The target is an Arm DNA-binding domain-containing protein from Bacteroidota.

Target sequence, whose residues carry no prefix: MMKSNQTLAILFWHRKSRVNKNGYAPIICRITIDGLEDEFWTAKKVHIDEWDIEDKRAVKGKDFKTVDSALDTIRVNLDAYFLVLRTQY

Starting antibody Fv, with heavy (H:) and light (L:) chains each numbered sequentially: VH: QVQLEQSGAEVKKPGSSVKVSCKASGPTVTDDAISWVRQAPGQGLEWMGRILIYRGLANYAQKFQGRVTFTADKSTATSYMELRSLKSEDTAVYYCARHIRGPDREAMDVWGLGTTVTVSS VL: DIVMTQSPLSLPVIPGEPASISCRSSQSLLNPFGYTRLDWYLQKPGQSPQLLIYLVSNRFSGVPDRFSGSGSGTDFTLTISRVEAEDVGVYYCLQGGLFGRYTFGGGTKLEIK

The two are predicted to dock like this:
Amino acid sequence: MMKSNQTLAILFWHRKSRVNKNGYAPIICRITIDGLEDEFWTAKKVHIDEWDIEDKRAVKGKDFKTVDSALDTIRVNLDAYFLVLRTQY
Amino acid sequence: QVQLEQSGAEVKKPGSSVKVSCKASGPTVTDDAISWVRQAPGQGLEWMGRILIYRGLANYAQKFQGRVTFTADKSTATSYMELRSLKSEDTAVYYCARHIRGPDREAMDVWGLGTTVTVSS
Amino acid sequence: DIVMTQSPLSLPVIPGEPASISCRSSQSLLNPFGYTRLDWYLQKPGQSPQLLIYLVSNRFSGVPDRFSGSGSGTDFTLTISRVEAEDVGVYYCLQGGLFGRYTFGGGTKLEIK
Repeated sequence: MMKSNQTLAILFWHRKSRVNKNGYAPIICRITIDGLEDEFWTAKKVHIDEWDIEDKRAVKGKDFKTVDSALDTIRVNLDAYFLVLRTQY
Repeated sequence: QVQLEQSGAEVKKPGSSVKVSCKASGPTVTDDAISWVRQAPGQGLEWMGRILIYRGLANYAQKFQGRVTFTADKSTATSYMELRSLKSEDTAVYYCARHIRGPDREAMDVWGLGTTVTVSS
Repeated sequence: DIVMTQSPLSLPVIPGEPASISCRSSQSLLNPFGYTRLDWYLQKPGQSPQLLIYLVSNRFSGVPDRFSGSGSGTDFTLTISRVEAEDVGVYYCLQGGLFGRYTFGGGTKLEIK
């Protein structure tokens, strides 16, 4: 089994280069498998003061639990999606 | 107001290589991507691949895997497509196109004028 | 690779009348993030392609509101509510699958009758 060639890596990061006038920036999901990489918008934005760079989670703010729950759901969906692809090959 | 300026037309012999340049002028965002798309005479559009400029990472269409290489020079805002082992069926207009990869669009919004590559013996 | 099939191949229309172009994919284009990378492009005679619609239904800046996109799953439609002479050209759908592996449809040539 070649773990590095079959392991889906998922990274959430805060694109502060795209901060809007209200201080909110989009959360991006990067996916990597077998040296192939793509990035997708999670449909979530958080304030630049309300993203934990080290833990890669929303913190503070009144909606942070809703945001973090959405990121968890994306991770589950991606893991399931790529698991199905592996069982076909 | 981003514009993509492509290098001039080329005439090549079978078996050789071609390298087409695509220079962005105007405001750019470092997290943009560049796709390369070709169109043979009288035919439709064919996607060749895409490079993520800030990562330096390219994804190629399976048909071109092993024959094409994309590179980018951030300091000059120029991207390159090199197609090797040319055949007569590689005769086409080659376009570069920018993807604005933002929260609400991921489409090719700016296109170059195209570079005609003719492969003839 | 995902195959994109457009219909019709040629679409003659009378100015002022509506037009509809279909694009069908060989598999669902819904991604794990809950949206679909499906765009529409127009290539006018002698020109580079230009973006019309992105992410199924969003009009690109400067595109007239007579253009609209719809669909989901495997079936997508570009609609022009009232065709004008400047709309002639070849229309392409494009899917942008995971890892930026894109596929164009074969094109639909819109002509004034």

All structures and binding changes described here are computed predictions rather than experimental observations.

Q: What happens with H:G102D and H:P103V in CDR-H3?

A: Affinity is expected to stay about the same, so the starting design remains the current lead. Valine gives up proline's packing on the target's P26 and W41, while aspartate only grazes R18. That packing may matter little, or the changes may offset each other.

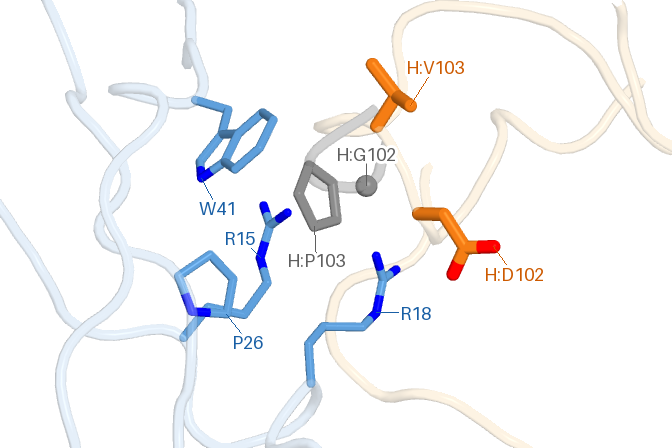
H:G102D and H:P103V near R15, R18, P26 and W41, with old side chains gray, new ones orange and target residues blue. These views use one predicted model apiece and draw its polar contacts as dashes; the text counts only contacts that most of the models share.

Q: How does H:R55I in CDR-H2 fare alongside L:F99I in CDR-L3?

A: This variant is expected to leave affinity essentially unchanged. H:I55 loses a salt bridge to E37 but removes a positive charge beside R30, possibly an even trade. L:I99 drops contacts with I31, E37, D38 and F82, yet still finds hydrophobic partners in I33, L36 and L85.

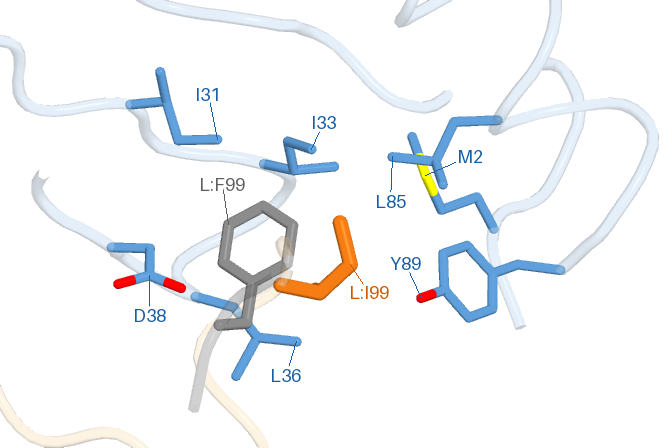
L:F99I with target residues including I31, I33, L36 and L85.

Q: What about H:Y54E with L:Y35M?

A: No real shift in affinity is predicted. Glutamate in CDR-H2 loses tyrosine's hydrogen bond to E39, while methionine in CDR-L1 takes over the packing on F40. Neither tyrosine appears essential here.

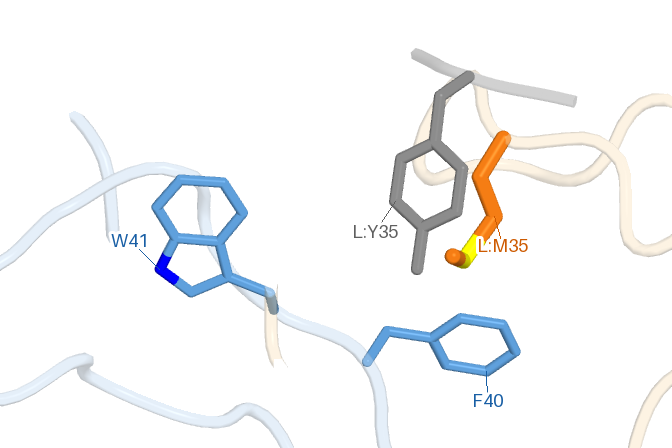
L:Y35M beside F40 and W41.

Q: What follows from L:P32M and L:F99G?

A: Expected affinity is about level with the current lead. Methionine rests on the helical residues L78 and Y81, as proline did. Glycine keeps the backbone hydrogen bond to D38 but abandons phenylalanine's packing, including on I31, I33 and F82. New contacts from H:N59 and L:R101 to L36 may compensate.

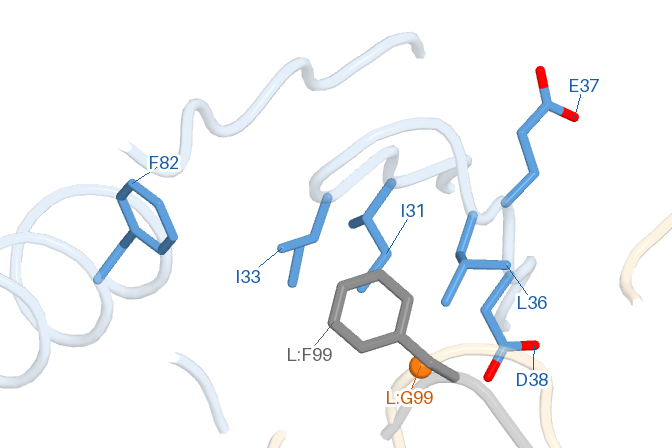
L:F99G near I31, I33, L36, D38 and F82.

Q: How do H:A33Q and H:R101W affect the design?

A: They are predicted to make little difference to affinity. Glutamine in CDR-H1, like alanine, makes no lasting contact. Tryptophan trades a backbone hydrogen bond to R15 for packing on P26, I28 and W41. Meanwhile L:R37 loses its bonds to D38 and E39, which may cancel any benefit.

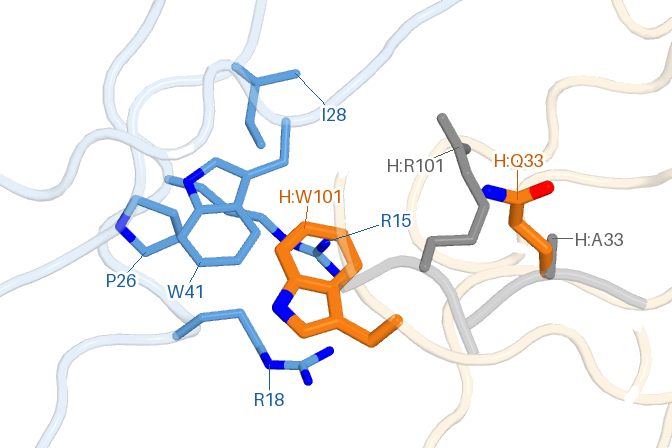
H:R101W and H:A33Q near R15, P26, I28 and W41, with the old binder overlaid on the new pose.

Q: And H:G102A together with L:G100H?

A: Affinity is expected to hold steady. Alanine only brushes R15 and R18, as glycine did. Histidine replaces a backbone hydrogen bond to D38 with a bond to the backbone of E37, plausibly an equal exchange.

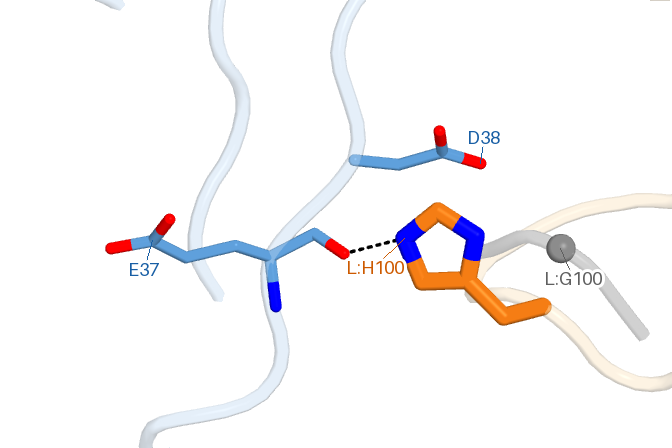
L:G100H beside E37 and D38.

Q: What comes of combining H:D31E, H:R55G and L:G97W?

A: The variant is predicted to bind about as well as the current lead. The longer H:E31 keeps the salt bridge to R15, loses the one to R18, and reaches W13 and S17. H:G55 lets go of E37, which pairs with H:R50 and H:R101 instead. L:W97 packs on L85, but nearby L:F99 loses part of its packing.

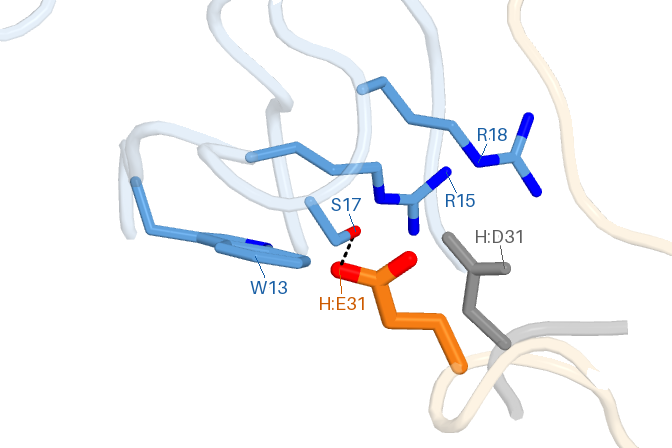
H:D31E among W13, R15, S17 and R18.

Q: What is the effect of H:R101E, H:P103V and H:R105G in CDR-H3?

A: Together they are expected to enhance affinity, and this variant becomes the current lead. Direct contacts do not explain it: H:E101 loses the backbone bond to R15 and only skims R18, valine loses the P26 and W41 packing, and position 105 makes no steady contact before or after. Removing arginines and adding an acid may ease repulsion from R15 and R18. Elsewhere, H:D31 gains a backbone bond to R15, and H:L52 and H:R55 engage E39.

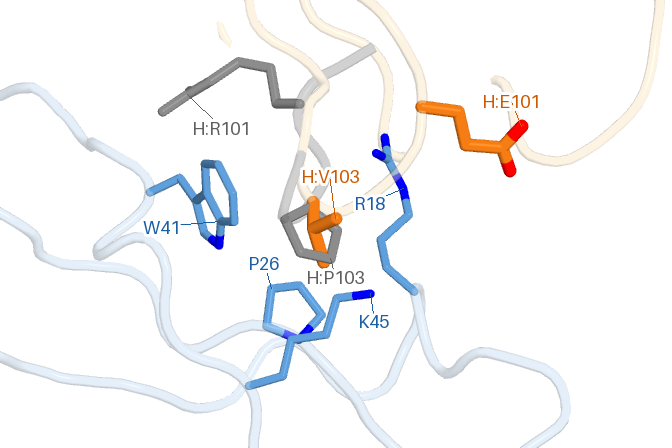
H:R101E and H:P103V near R18, P26, W41 and K45, with the old binder overlaid on the new pose.

Q: Where do H:V103P, L:F33L and L:R101A take the design?

A: They are expected to reduce affinity and are not kept. The restored proline packs on W41, and L:101 has no stable contact as either residue. The likeliest cost is in CDR-L1, where L:F33 spans C29, F40, T42, I74 and L78, while the smaller leucine holds only F40.

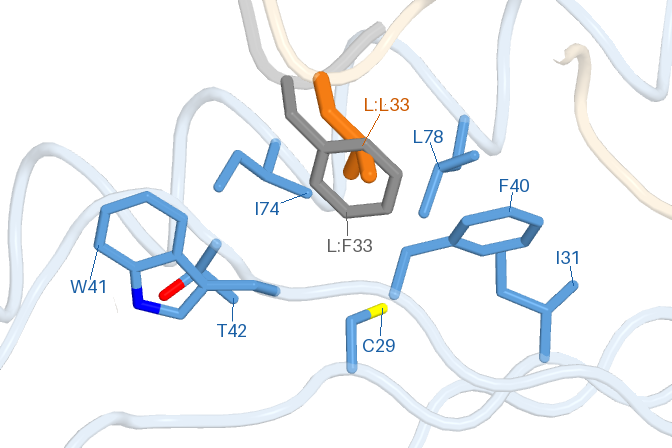
L:F33L with target residues including C29, F40, T42, I74 and L78.

Q: What about H:L52V, H:G102S and L:L98P?

A: This combination is expected to reduce affinity sharply and is set aside. The shorter H:V52 no longer reaches E39, and H:S102 loses glycine's faint touch on R18. L:P98 hardly meets F40, where leucine packs against both F40 and Y81. Lost packing probably matters, though the blame cannot be assigned to one change.

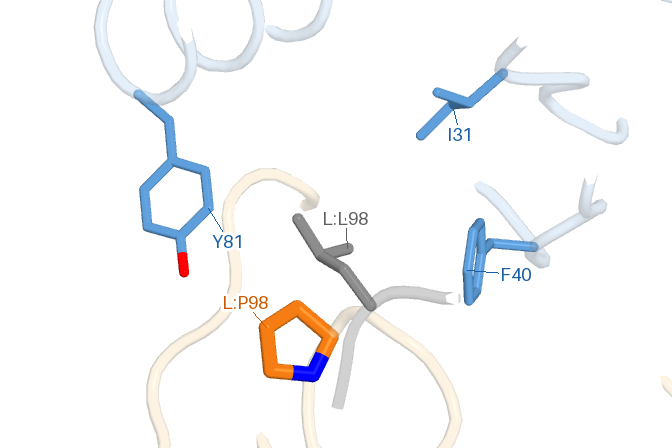
L:L98P near I31, F40 and Y81.

Q: How do H:H99D and H:G102D fare in CDR-H3?

A: The pair is expected to enhance affinity and is carried into the current lead. H:D99, like histidine, makes no lasting contact, while H:D102 exchanges a glancing touch on R18 for a backbone hydrogen bond to W41. More negative charge may suit the nearby target arginines. H:G102D brought no predicted gain in the first variant, so its partner or the altered loop may matter.

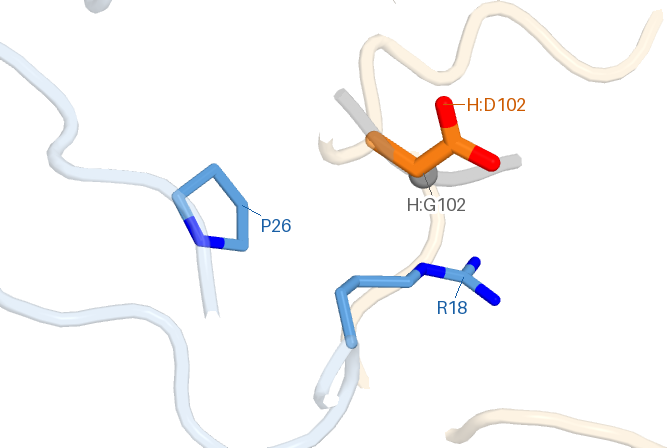
H:G102D near R18 and P26.

Q: What do L:L98I and L:G100P do in CDR-L3?

A: They are expected to enhance affinity, and both join the current lead. Isoleucine keeps F40 and Y81 and adds I31 and F82, suggesting that its branched shape fits this hydrophobic patch more fully. Proline gives up the backbone bond to D38 but may stiffen the loop. H:R50 and H:L52 now pack on D38, and H:Y54 hydrogen-bonds to R30.

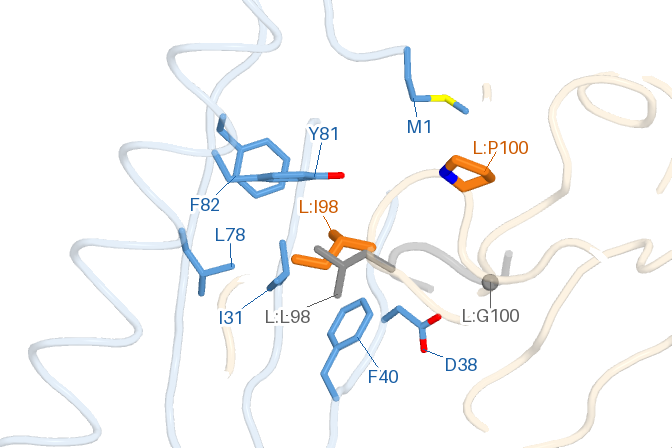
L:L98I and L:G100P with target residues including I31, D38, F40, Y81 and F82.

Q: What results from H:I100L with H:G105D?

A: The variant is expected to reduce affinity, so the current lead stands. Leucine packs on R18, which isoleucine only grazes, and aspartate forms a salt bridge to it, where glycine just brushes W41. These added contacts do not explain the outcome; the loop may need glycine's flexibility.

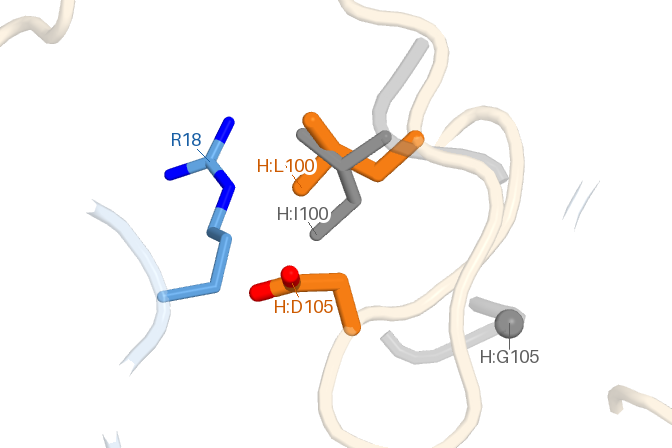
H:G105D and H:I100L beside R18, with the old binder overlaid on the new pose.

Q: How does CDR-H2 respond to H:Y54N and H:R55K?

A: Predicted affinity scarcely moves, and the current lead stays. Asparagine loses tyrosine's packing on W13 and E39 and its hydrogen bonds to R30 and E39. Lysine remains near the like-charged R30 and moves the salt bridge from E37 to E39. Again, these positions seem tolerant.

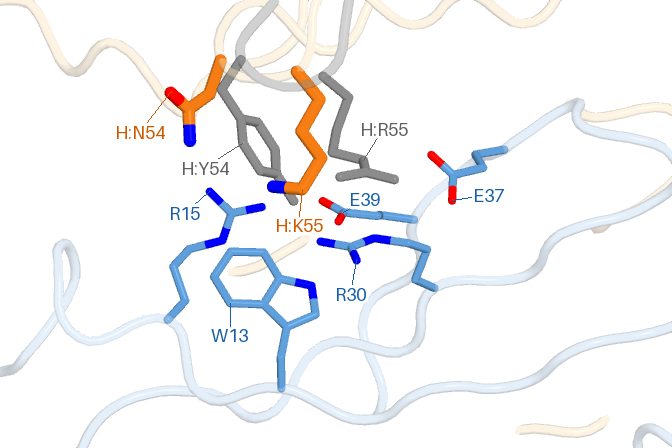
H:Y54N and H:R55K near W13, R15, R30, E37 and E39.

Q: What happens with L:Y35F and L:I98W?

A: They are expected to reduce affinity greatly and are not adopted. Lacking the hydroxyl, L:F35 loses the hydrogen bond to the backbone of W41, and the packing there, retaining only A43. L:W98 keeps I31, F40 and Y81 but trades F82 for L78. Its bulk may disturb the loop, as L:F99 loses its backbone bond to Y81. Either change could be responsible.

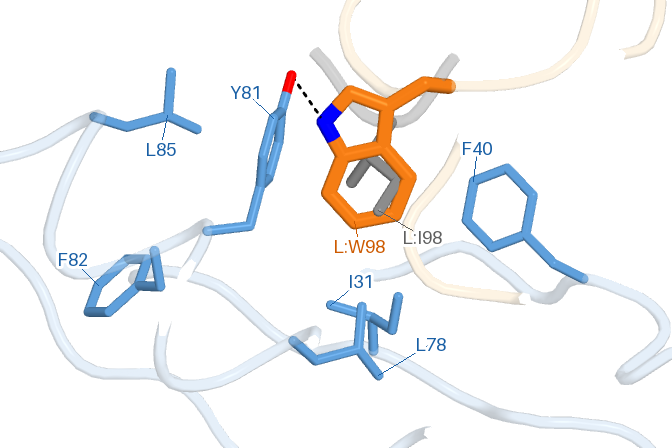
L:I98W among I31, F40, L78, Y81, F82 and L85.

The best design overall carries H:H99D, H:R101E, H:G102D, H:P103V, H:R105G, L:L98I and L:G100P. It is expected to enhance affinity greatly over the start, with a confidently modelled interface.

Final sequence: VH: QVQLEQSGAEVKKPGSSVKVSCKASGPTVTDDAISWVRQAPGQGLEWMGRILIYRGLANYAQKFQGRVTFTADKSTATSYMELRSLKSEDTAVYYCARDIEDVDGEAMDVWGLGTTVTVSS VL: DIVMTQSPLSLPVIPGEPASISCRSSQSLLNPFGYTRLDWYLQKPGQSPQLLIYLVSNRFSGVPDRFSGSGSGTDFTLTISRVEAEDVGVYYCLQGGIFPRYTFGGGTKLEIK

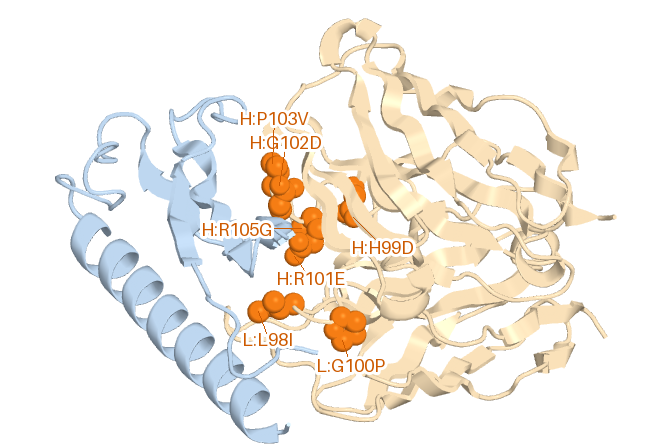
The final complex, with the target pale blue, the binder pale orange and side chains that differ from the start as orange spheres.

Q: What does this target want from a binder?

A: The predictions favor close hydrophobic packing from the light chain: an aromatic L:F33 between F40, I74 and L78, and a medium-sized, branched L:I98 against I31, F40, Y81 and F82, accompanied by L:P100. In the final model, L:Y35 bonds to the backbone of W41.

They also favor complementary charge. H:D31, H:D32 and H:D102 meet R15 and R18, with CDR-H3 acidic rather than arginine-rich. H:R50 and L:R101 pair with D38, while H:L52 packs on D38 and E39. H:54, H:55, L:32 and L:99 appear more forgiving.

Although no change was tested alone, the predictions argue against shrinking L:F33 or H:L52, placing proline or tryptophan at L:98, or removing the L:Y35 hydroxyl once it bonds to W41. Nor do they reward every added contact, as H:I100L with H:G105D shows.